The starting design is a 114-residue nanobody modelled against an ABM domain-containing protein from Lacticaseibacillus. Structures and binding effects alike are computed, not measured.

Target sequence: MTQRVQIVLGSKRFLKRFFKEYQTPLLFMKPLTKGANYGLLDVEAKVPFVAPMAYDTLAMDGSIENRGYIQLAYYHLTEDEVPVFTDQFKTLLKQRDQLQGNLALGLFVKDDKARDYLVLSQWERTLDVFASKSTPLWKPINKFMERAAKGQGYHDANYQIISPDDEDNDEKDD

Starting nanobody: QVQLVESGGGLVQAGGSLRLSCAASGSIFKNYDVGWYRQAPGKQRELVAAISRGGEPAYADSVKGRFTLSRDNAKNTVYLQMNSLKPEDTAVYYCNVGSGTHYWGQGTQVTVSS

This is the structural model for those sequences.
């Protein structure tokens, strides 16, 4: 079970260098939003990044695979919300097999005492994200998204997992 | 509650184009992902395209490269540009939000003749 993950954001060229330097499994995340930063996901939390976004695992089902699409959804929660959100998320995890195209789903907490939470979800197709989050199964989690978004306490980023060896002119456009 | 109204459907020959609109009431529209679905006679309703609150579109394989989805949050509207239409695109088209609450409107009929 993944105990901790690290995320760094940056240019494609900068992030590619880590694949030559480290043998730990790293996922290369190409942003779906044009002009946004690329990301690296260190699923073993072993690369000694200078200033990573680091998260401890609270609950997870499935295995993070080197393929498909990842949504990183960030929530800033109030103290009263934390236990309710966590319980509702664990209930969703028990029904993960009903989420079409889901490969992995996890809840993580940032090591900063600011009640910053990450929901990581991995999917076969980009459309699977919308389809699953539109079901009644996701409704309890969506309520926290709606509340947090009113106060700028919610954002998400969507990525395609790519190989560092892919030929891609996007490096020239950064 | 969010009310969604679809418009822009019609009759078009194969290879033609249509632009559908999904207009919403309510200030919270900008906080939702929005999806376009279609339902042909005798078939289940299917999701064909979705656009995130940040404007990131996604498409079903059957429409990718032909349909383009965009949103204008100032107007509370999502647009589906449908090009290179085929008879199999004939359906009633619906929009809805990605919140787990579904209020289906009447939709807008798209008919593509050969």

Numbering runs sequentially along each chain, not by an antibody scheme. Edits are always in the binder, and any residue numbered above 114 belongs to the target.

The nanobody uses its framework as well as its three CDR loops. Its D33, Y37, L47 and A50 surround F130 on a target helix, with A58 against nearby T126 and L127. In CDR2, R53 rests on Y154, while E56 hydrogen-bonds to the target's T33 and N158. Y32 in CDR1 lies against E146, and CDR3 makes hydrogen bonds to S134 and N142.

## Design 1: Y32R

What happens when arginine replaces this CDR1 tyrosine?

Prediction: Y32R weakens binding. The tyrosine packs against E146. Arginine could in principle pair with that acid, but finds no lasting partner, and a new hydrogen bond from binder Y37 to S134 apparently does not compensate. The starting design remains the running best.

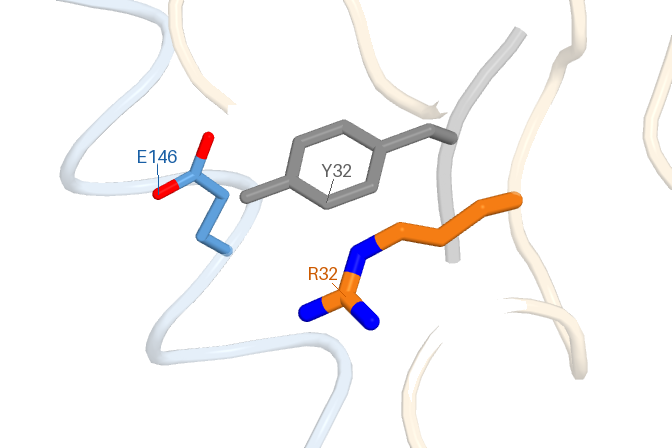
Y32R beside the target's E146, with the old side chain gray, the new one orange and target residues blue. Here and below, any dashes link polar atoms that lie close in one sampled model; the description keeps to bonds found in a majority of the models.

## Design 2: E56D

Does a shorter acid in CDR2 make a difference?

Prediction: E56D is helpful and becomes the running best. Aspartate keeps the hydrogen bonds to the target's T33 and N158 and adds one to the N158 backbone, although it still sits near the like-charged D156. Binder S52 and A58 now pack on F130, while Y37 leaves it. The shorter side chain may let CDR2 settle closer.

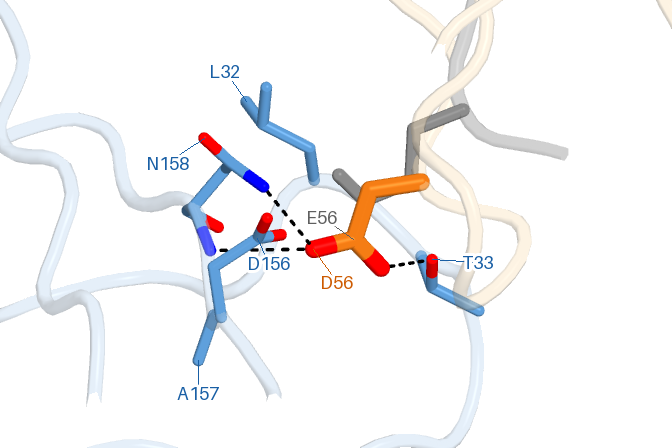
E56D with the target's T33, D156 and N158.

## Design 3: N31I+S99T

How do edits in CDR1 and CDR3 fare together?

Prediction: N31I+S99T is a gain, and both edits join the running best. Asparagine meets only A149, whereas isoleucine spans E146, A149 and K150, plausibly using the nonpolar stems of the two charged residues. Threonine loses serine's backbone hydrogen bond to N142 and only grazes the target. Neither edit can take the credit alone.

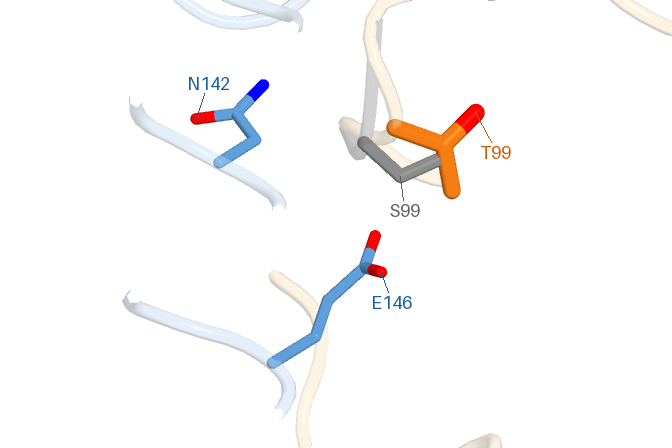
S99T near the target's N142 and E146.

## Design 4: Y32M+G55Y

What if CDR1 gives up a tyrosine and CDR2 acquires one?

Prediction: Y32M+G55Y brings a large loss, so neither edit stays. Where glycine hardly touches the target, Y55 packs on the target's T33, F130 and N158 and hydrogen-bonds to N158. But methionine loses Y32's hold on M145 and E146, the pose shifts, and binder I31 leaves A149 and K150. Either edit could be responsible.

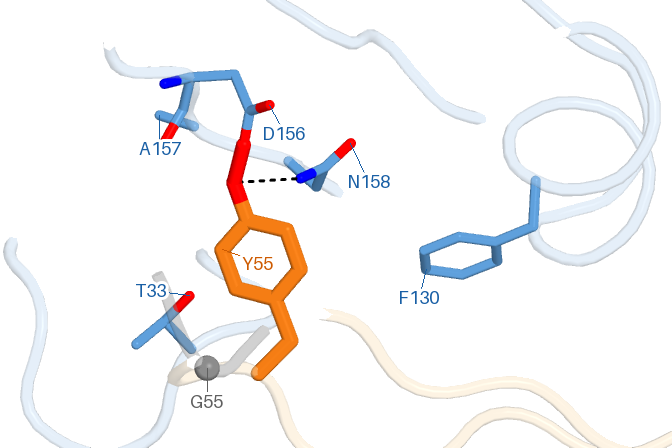
G55Y with the target's T33, F130 and N158.

## Design 5: T99S+T101L

What comes of replacing two CDR3 threonines?

Prediction: T99S+T101L leaves binding about the same, and the running best stands. Both threonines only brush the target. Serine now packs on N142 and leucine on P136, but these added contacts bring no net benefit.

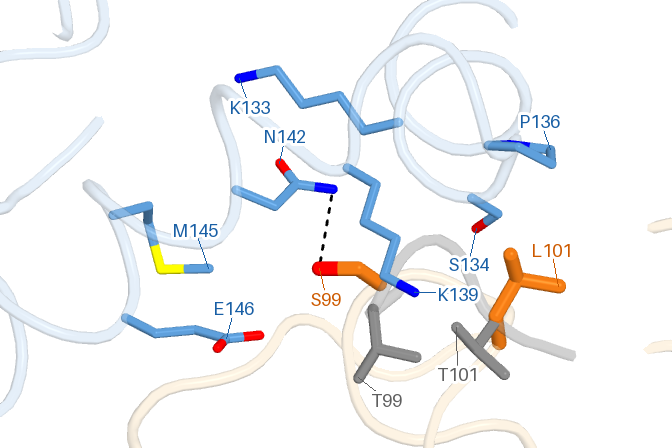
T99S+T101L with target residues including P136 and N142.

## Design 6: A58V

How does valine compare with alanine at this CDR2 position?

Prediction: A58V is very harmful and is dropped. Valine meets the same T126, L127 and F130 as alanine, but binder D56 loses both hydrogen bonds to N158. The extra bulk probably nudges CDR2 out of place.

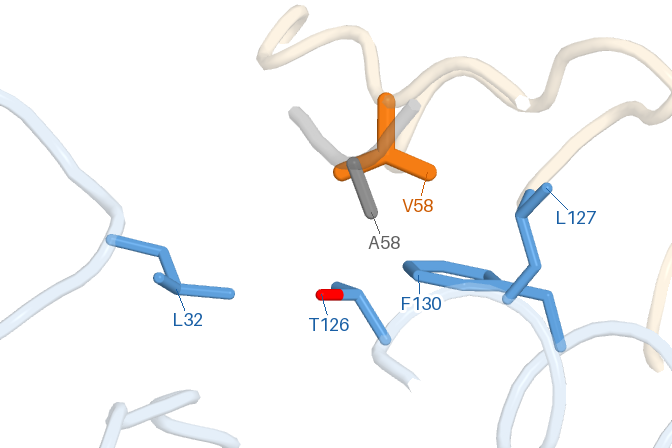
A58V against the target's T126, L127 and F130.

## Design 7: A58L

And leucine in the same place?

Prediction: A58L also weakens binding sharply. Leucine keeps T126 and L127 but loses F130, as does binder S52. Both larger residues suggest a tight space that alanine already fills, and A58 stays.

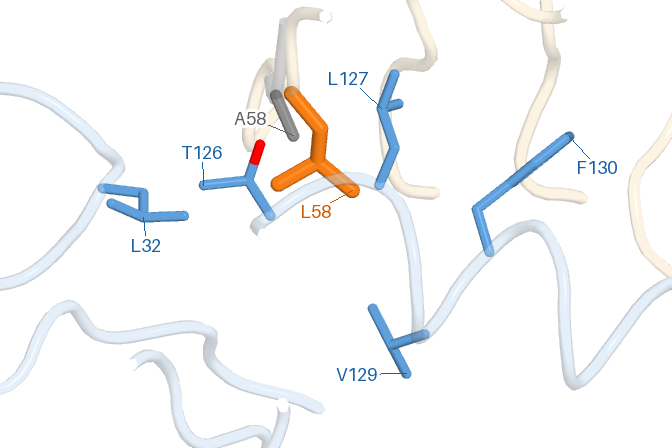
A58L with the target's T126, L127 and F130.

## Design 8: I31L

Does the branch point matter at CDR1 position 31?

Prediction: I31L is a loss, so isoleucine stays. Leucine retains E146 but misses A149 and K150. Other contacts reshuffle, including a new backbone hydrogen bond from binder G100 to S134 and a lost one from R53 to Y154. Since the two residues are similarly hydrophobic, isoleucine's shape seems to suit this helix better.

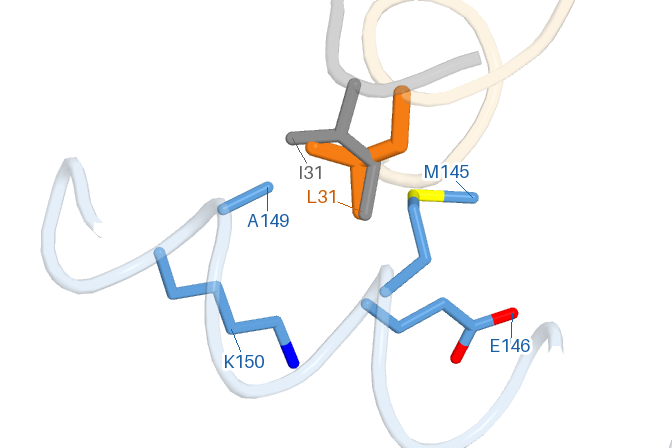
I31L beside the target's E146, A149 and K150.

## Design 9: R53S

What follows from trimming CDR2's arginine to serine?

Prediction: R53S is harmless but no improvement, and is not kept. Arginine packs on Y154 and hydrogen-bonds to its backbone, while serine makes no stable contact. Binder I31 also loses K150, and Y32 picks up N142. The Y154 contact appears dispensable.

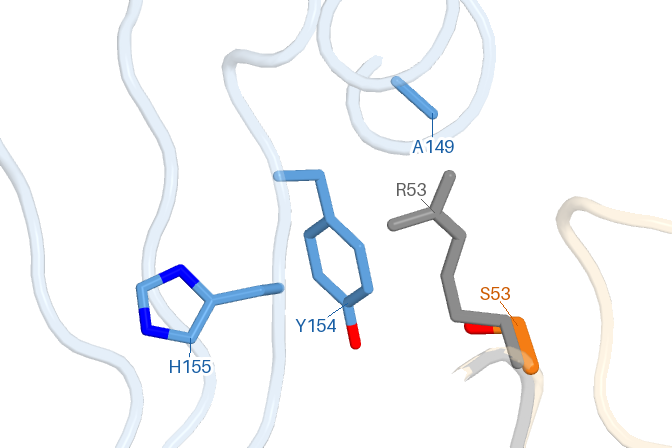
R53S near the target's Y154 and H155.

## Design 10: D56E+T99S

What if two positions return to their starting residues?

Prediction: D56E+T99S is harmful, and the running best holds. Serine regains its backbone hydrogen bond to N142. Glutamate still bonds to the target's T33 and N158 but misses the N158 backbone, and binder S52 leaves F130. Design 2 points to position 56 as the likelier cause.

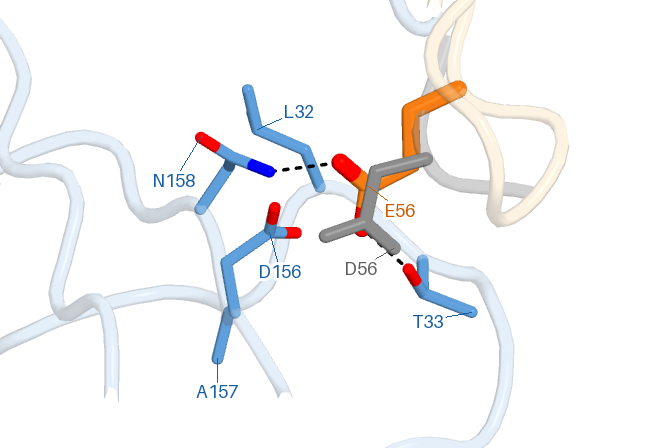
D56E with the target's L32, T33 and N158.

## Design 11: D33N+H102L

How does the binder respond to an amide in CDR1 and a leucine in CDR3?

Prediction: D33N+H102L weakens binding and is set aside. Asparagine keeps aspartate's packing on F130 while removing a negative charge near D156. Leucine, like histidine before it, only skims S134. These contacts do not explain the loss.

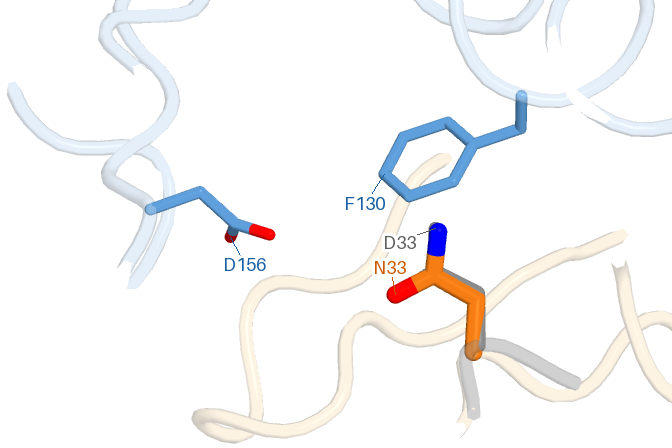
D33N with the target's F130 and D156.

## Design 12: Y59G

What does removing this CDR2 side chain do?

Prediction: Y59G is neutral and is not carried forward. Tyrosine and glycine both make only glancing contact with T126 and L127, so the ring seems to add little to the interface.

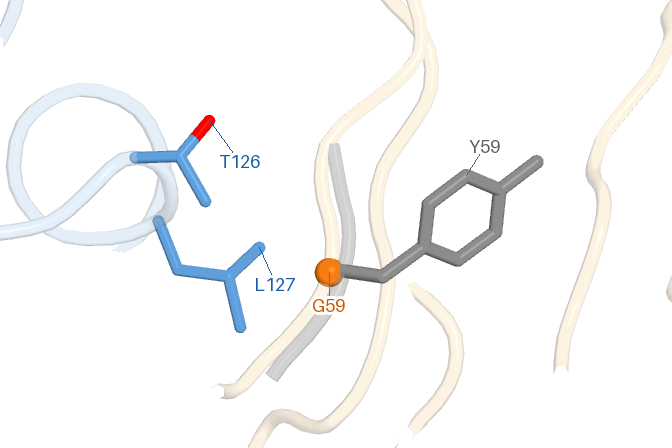
Y59G near the target's T126 and L127.

## Design 13: D56K

What happens when the charge at position 56 is reversed?

Prediction: D56K causes a large loss, and aspartate stays. Lysine might be expected to pair with D156, yet it holds no contact, and the hydrogen bonds to the target's T33 and N158 vanish. Binder S52 also leaves F130. A short hydrogen-bond acceptor seems to matter more here than opposite charge.

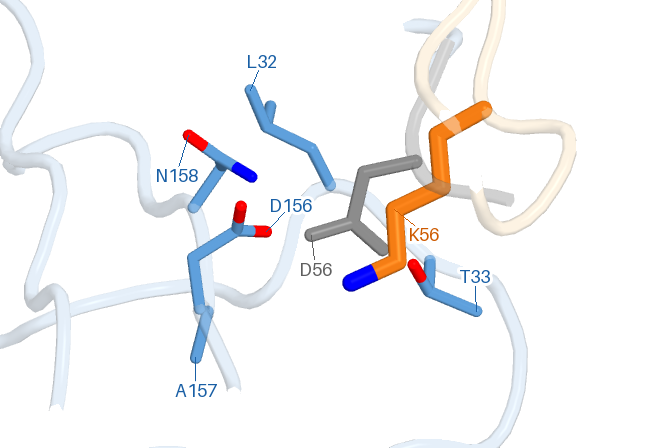
D56K with the target's T33, D156 and N158.

## Design 14: G55S+G100S

Can serines stand in for glycines in CDR2 and CDR3?

Prediction: G55S+G100S is strongly harmful, so both glycines remain. Old and new residues alike touch the target only lightly. Binder G54 and D56 form new backbone hydrogen bonds to the target's T33 and L32, but D56 loses its earlier bond to T33, and I31 loses K150. A loop may need glycine's flexibility, though this pair cannot show which.

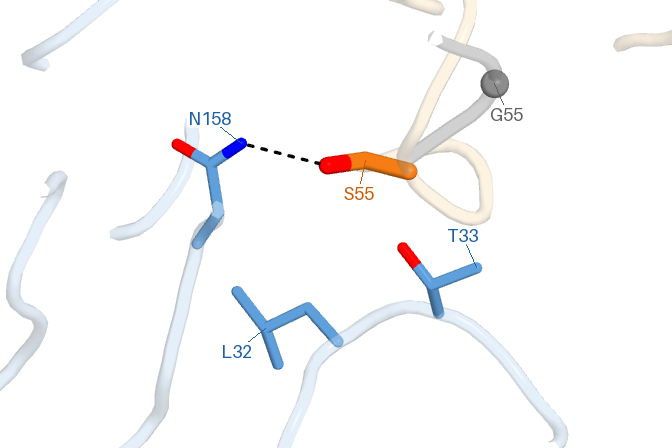
G55S near the target's L32, T33 and N158.

## Design 15: G100R

What about arginine alone at CDR3 position 100?

Prediction: G100R makes no real difference and is not adopted. Glycine skirts several residues between K133 and N142, while arginine just reaches E146. This tolerance hints that position 55, edited in designs 4 and 14, is the more sensitive glycine.

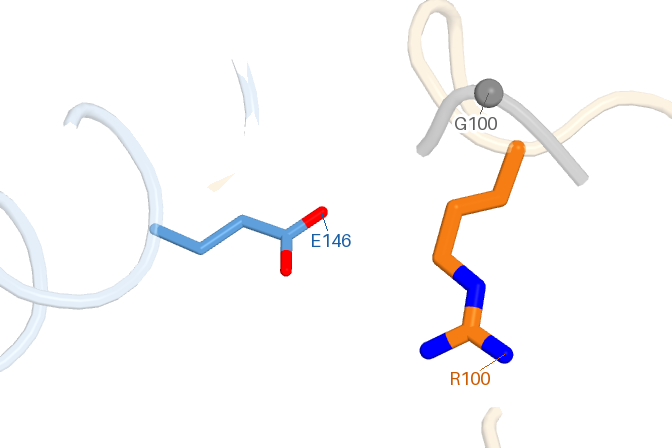
G100R near the target's E146, with the old binder laid onto the new pose.

## Design 16: D33S

How does serine do in place of CDR1's aspartate?

Prediction: D33S is harmless, without displacing the running best. Serine still packs on F130 and removes the like-charge pairing with D156, while binder I31 adds M145 and Y32 adds N142. The acid seems neither required nor very costly, which makes its removal a doubtful explanation for design 11.

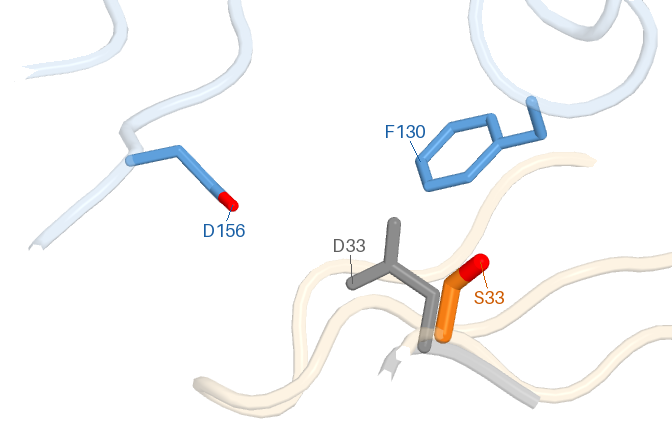
D33S with the target's F130 and D156.

## Design 17: I51W

What does tryptophan do at the start of CDR2?

Prediction: I51W weakens binding greatly and is discarded. Isoleucine has no regular target contact, and tryptophan scarcely reaches F130. The pose shifts: binder I31 loses A149 and K150, and Y32 trades E146 for A149. Despite some new contacts, the large ring probably disturbs the packing that supports CDR2.

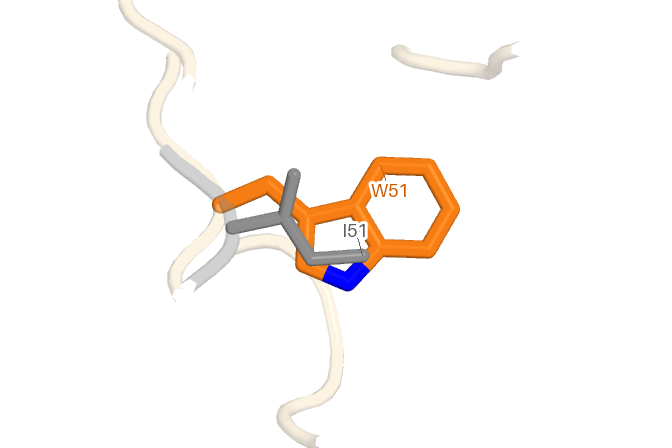
I51W, with no target residue close enough to be drawn.

## Design 18: G35N

What happens when asparagine replaces this CDR1 glycine?

Prediction: G35N strengthens binding and becomes the running best. Glycine makes no consistent contact, while asparagine lightly touches F130 and S134. It may fill a little space beside the helix, but such faint contacts do not fully explain the gain.

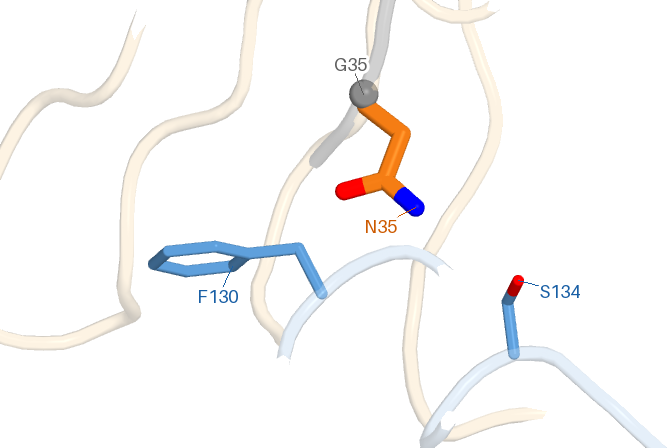
G35N beside the target's F130 and S134.

## What this target wants

The best design overall carries N31I+G35N+E56D+S99T. Its interface is modelled with confidence, and it is predicted to bind much better than the start.

Final nanobody: QVQLVESGGGLVQAGGSLRLSCAASGSIFKIYDVNWYRQAPGKQRELVAAISRGGDPAYADSVKGRFTLSRDNAKNTVYLQMNSLKPEDTAVYYCNVGTGTHYWGQGTQVTVSS

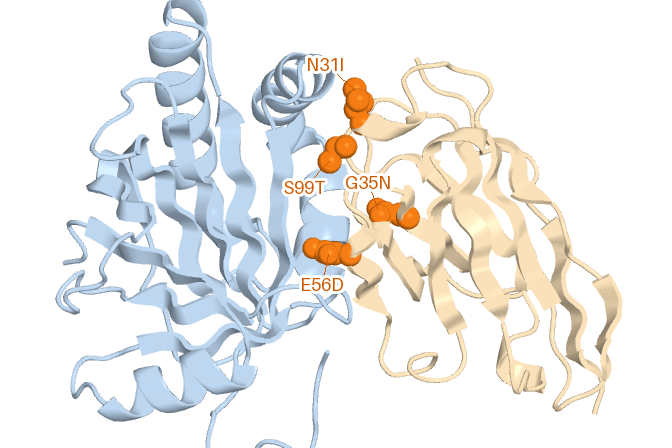
The final complex, with the target pale blue, the binder pale orange and side chains that differ from the start as orange spheres.

The predictions favor a close fit around the target's F130, formed by binder D33, L47, A50, S52 and A58. Position 58 does best as alanine, position 33 also accepts serine, and nearby position 35 prefers asparagine to glycine.

On either side, they favor a short acid at binder position 56, hydrogen-bonding to the target's T33 and N158, and isoleucine at 31 with tyrosine at 32 along the E146 to K150 helix. In the final model, binder G98 also pairs backbones with S134, and T99 packs on K133, N142 and M145, although threonine's own benefit is never isolated.

Binder positions 53, 59 and 100 tolerate the edits tried. The predictions argue against extra bulk at 51 or 58, and against placing a positive charge at 32 or 56 just because a target acid is near. Glycine is the cautious choice at 55, since both designs that replace it show large predicted losses, though each includes a second edit.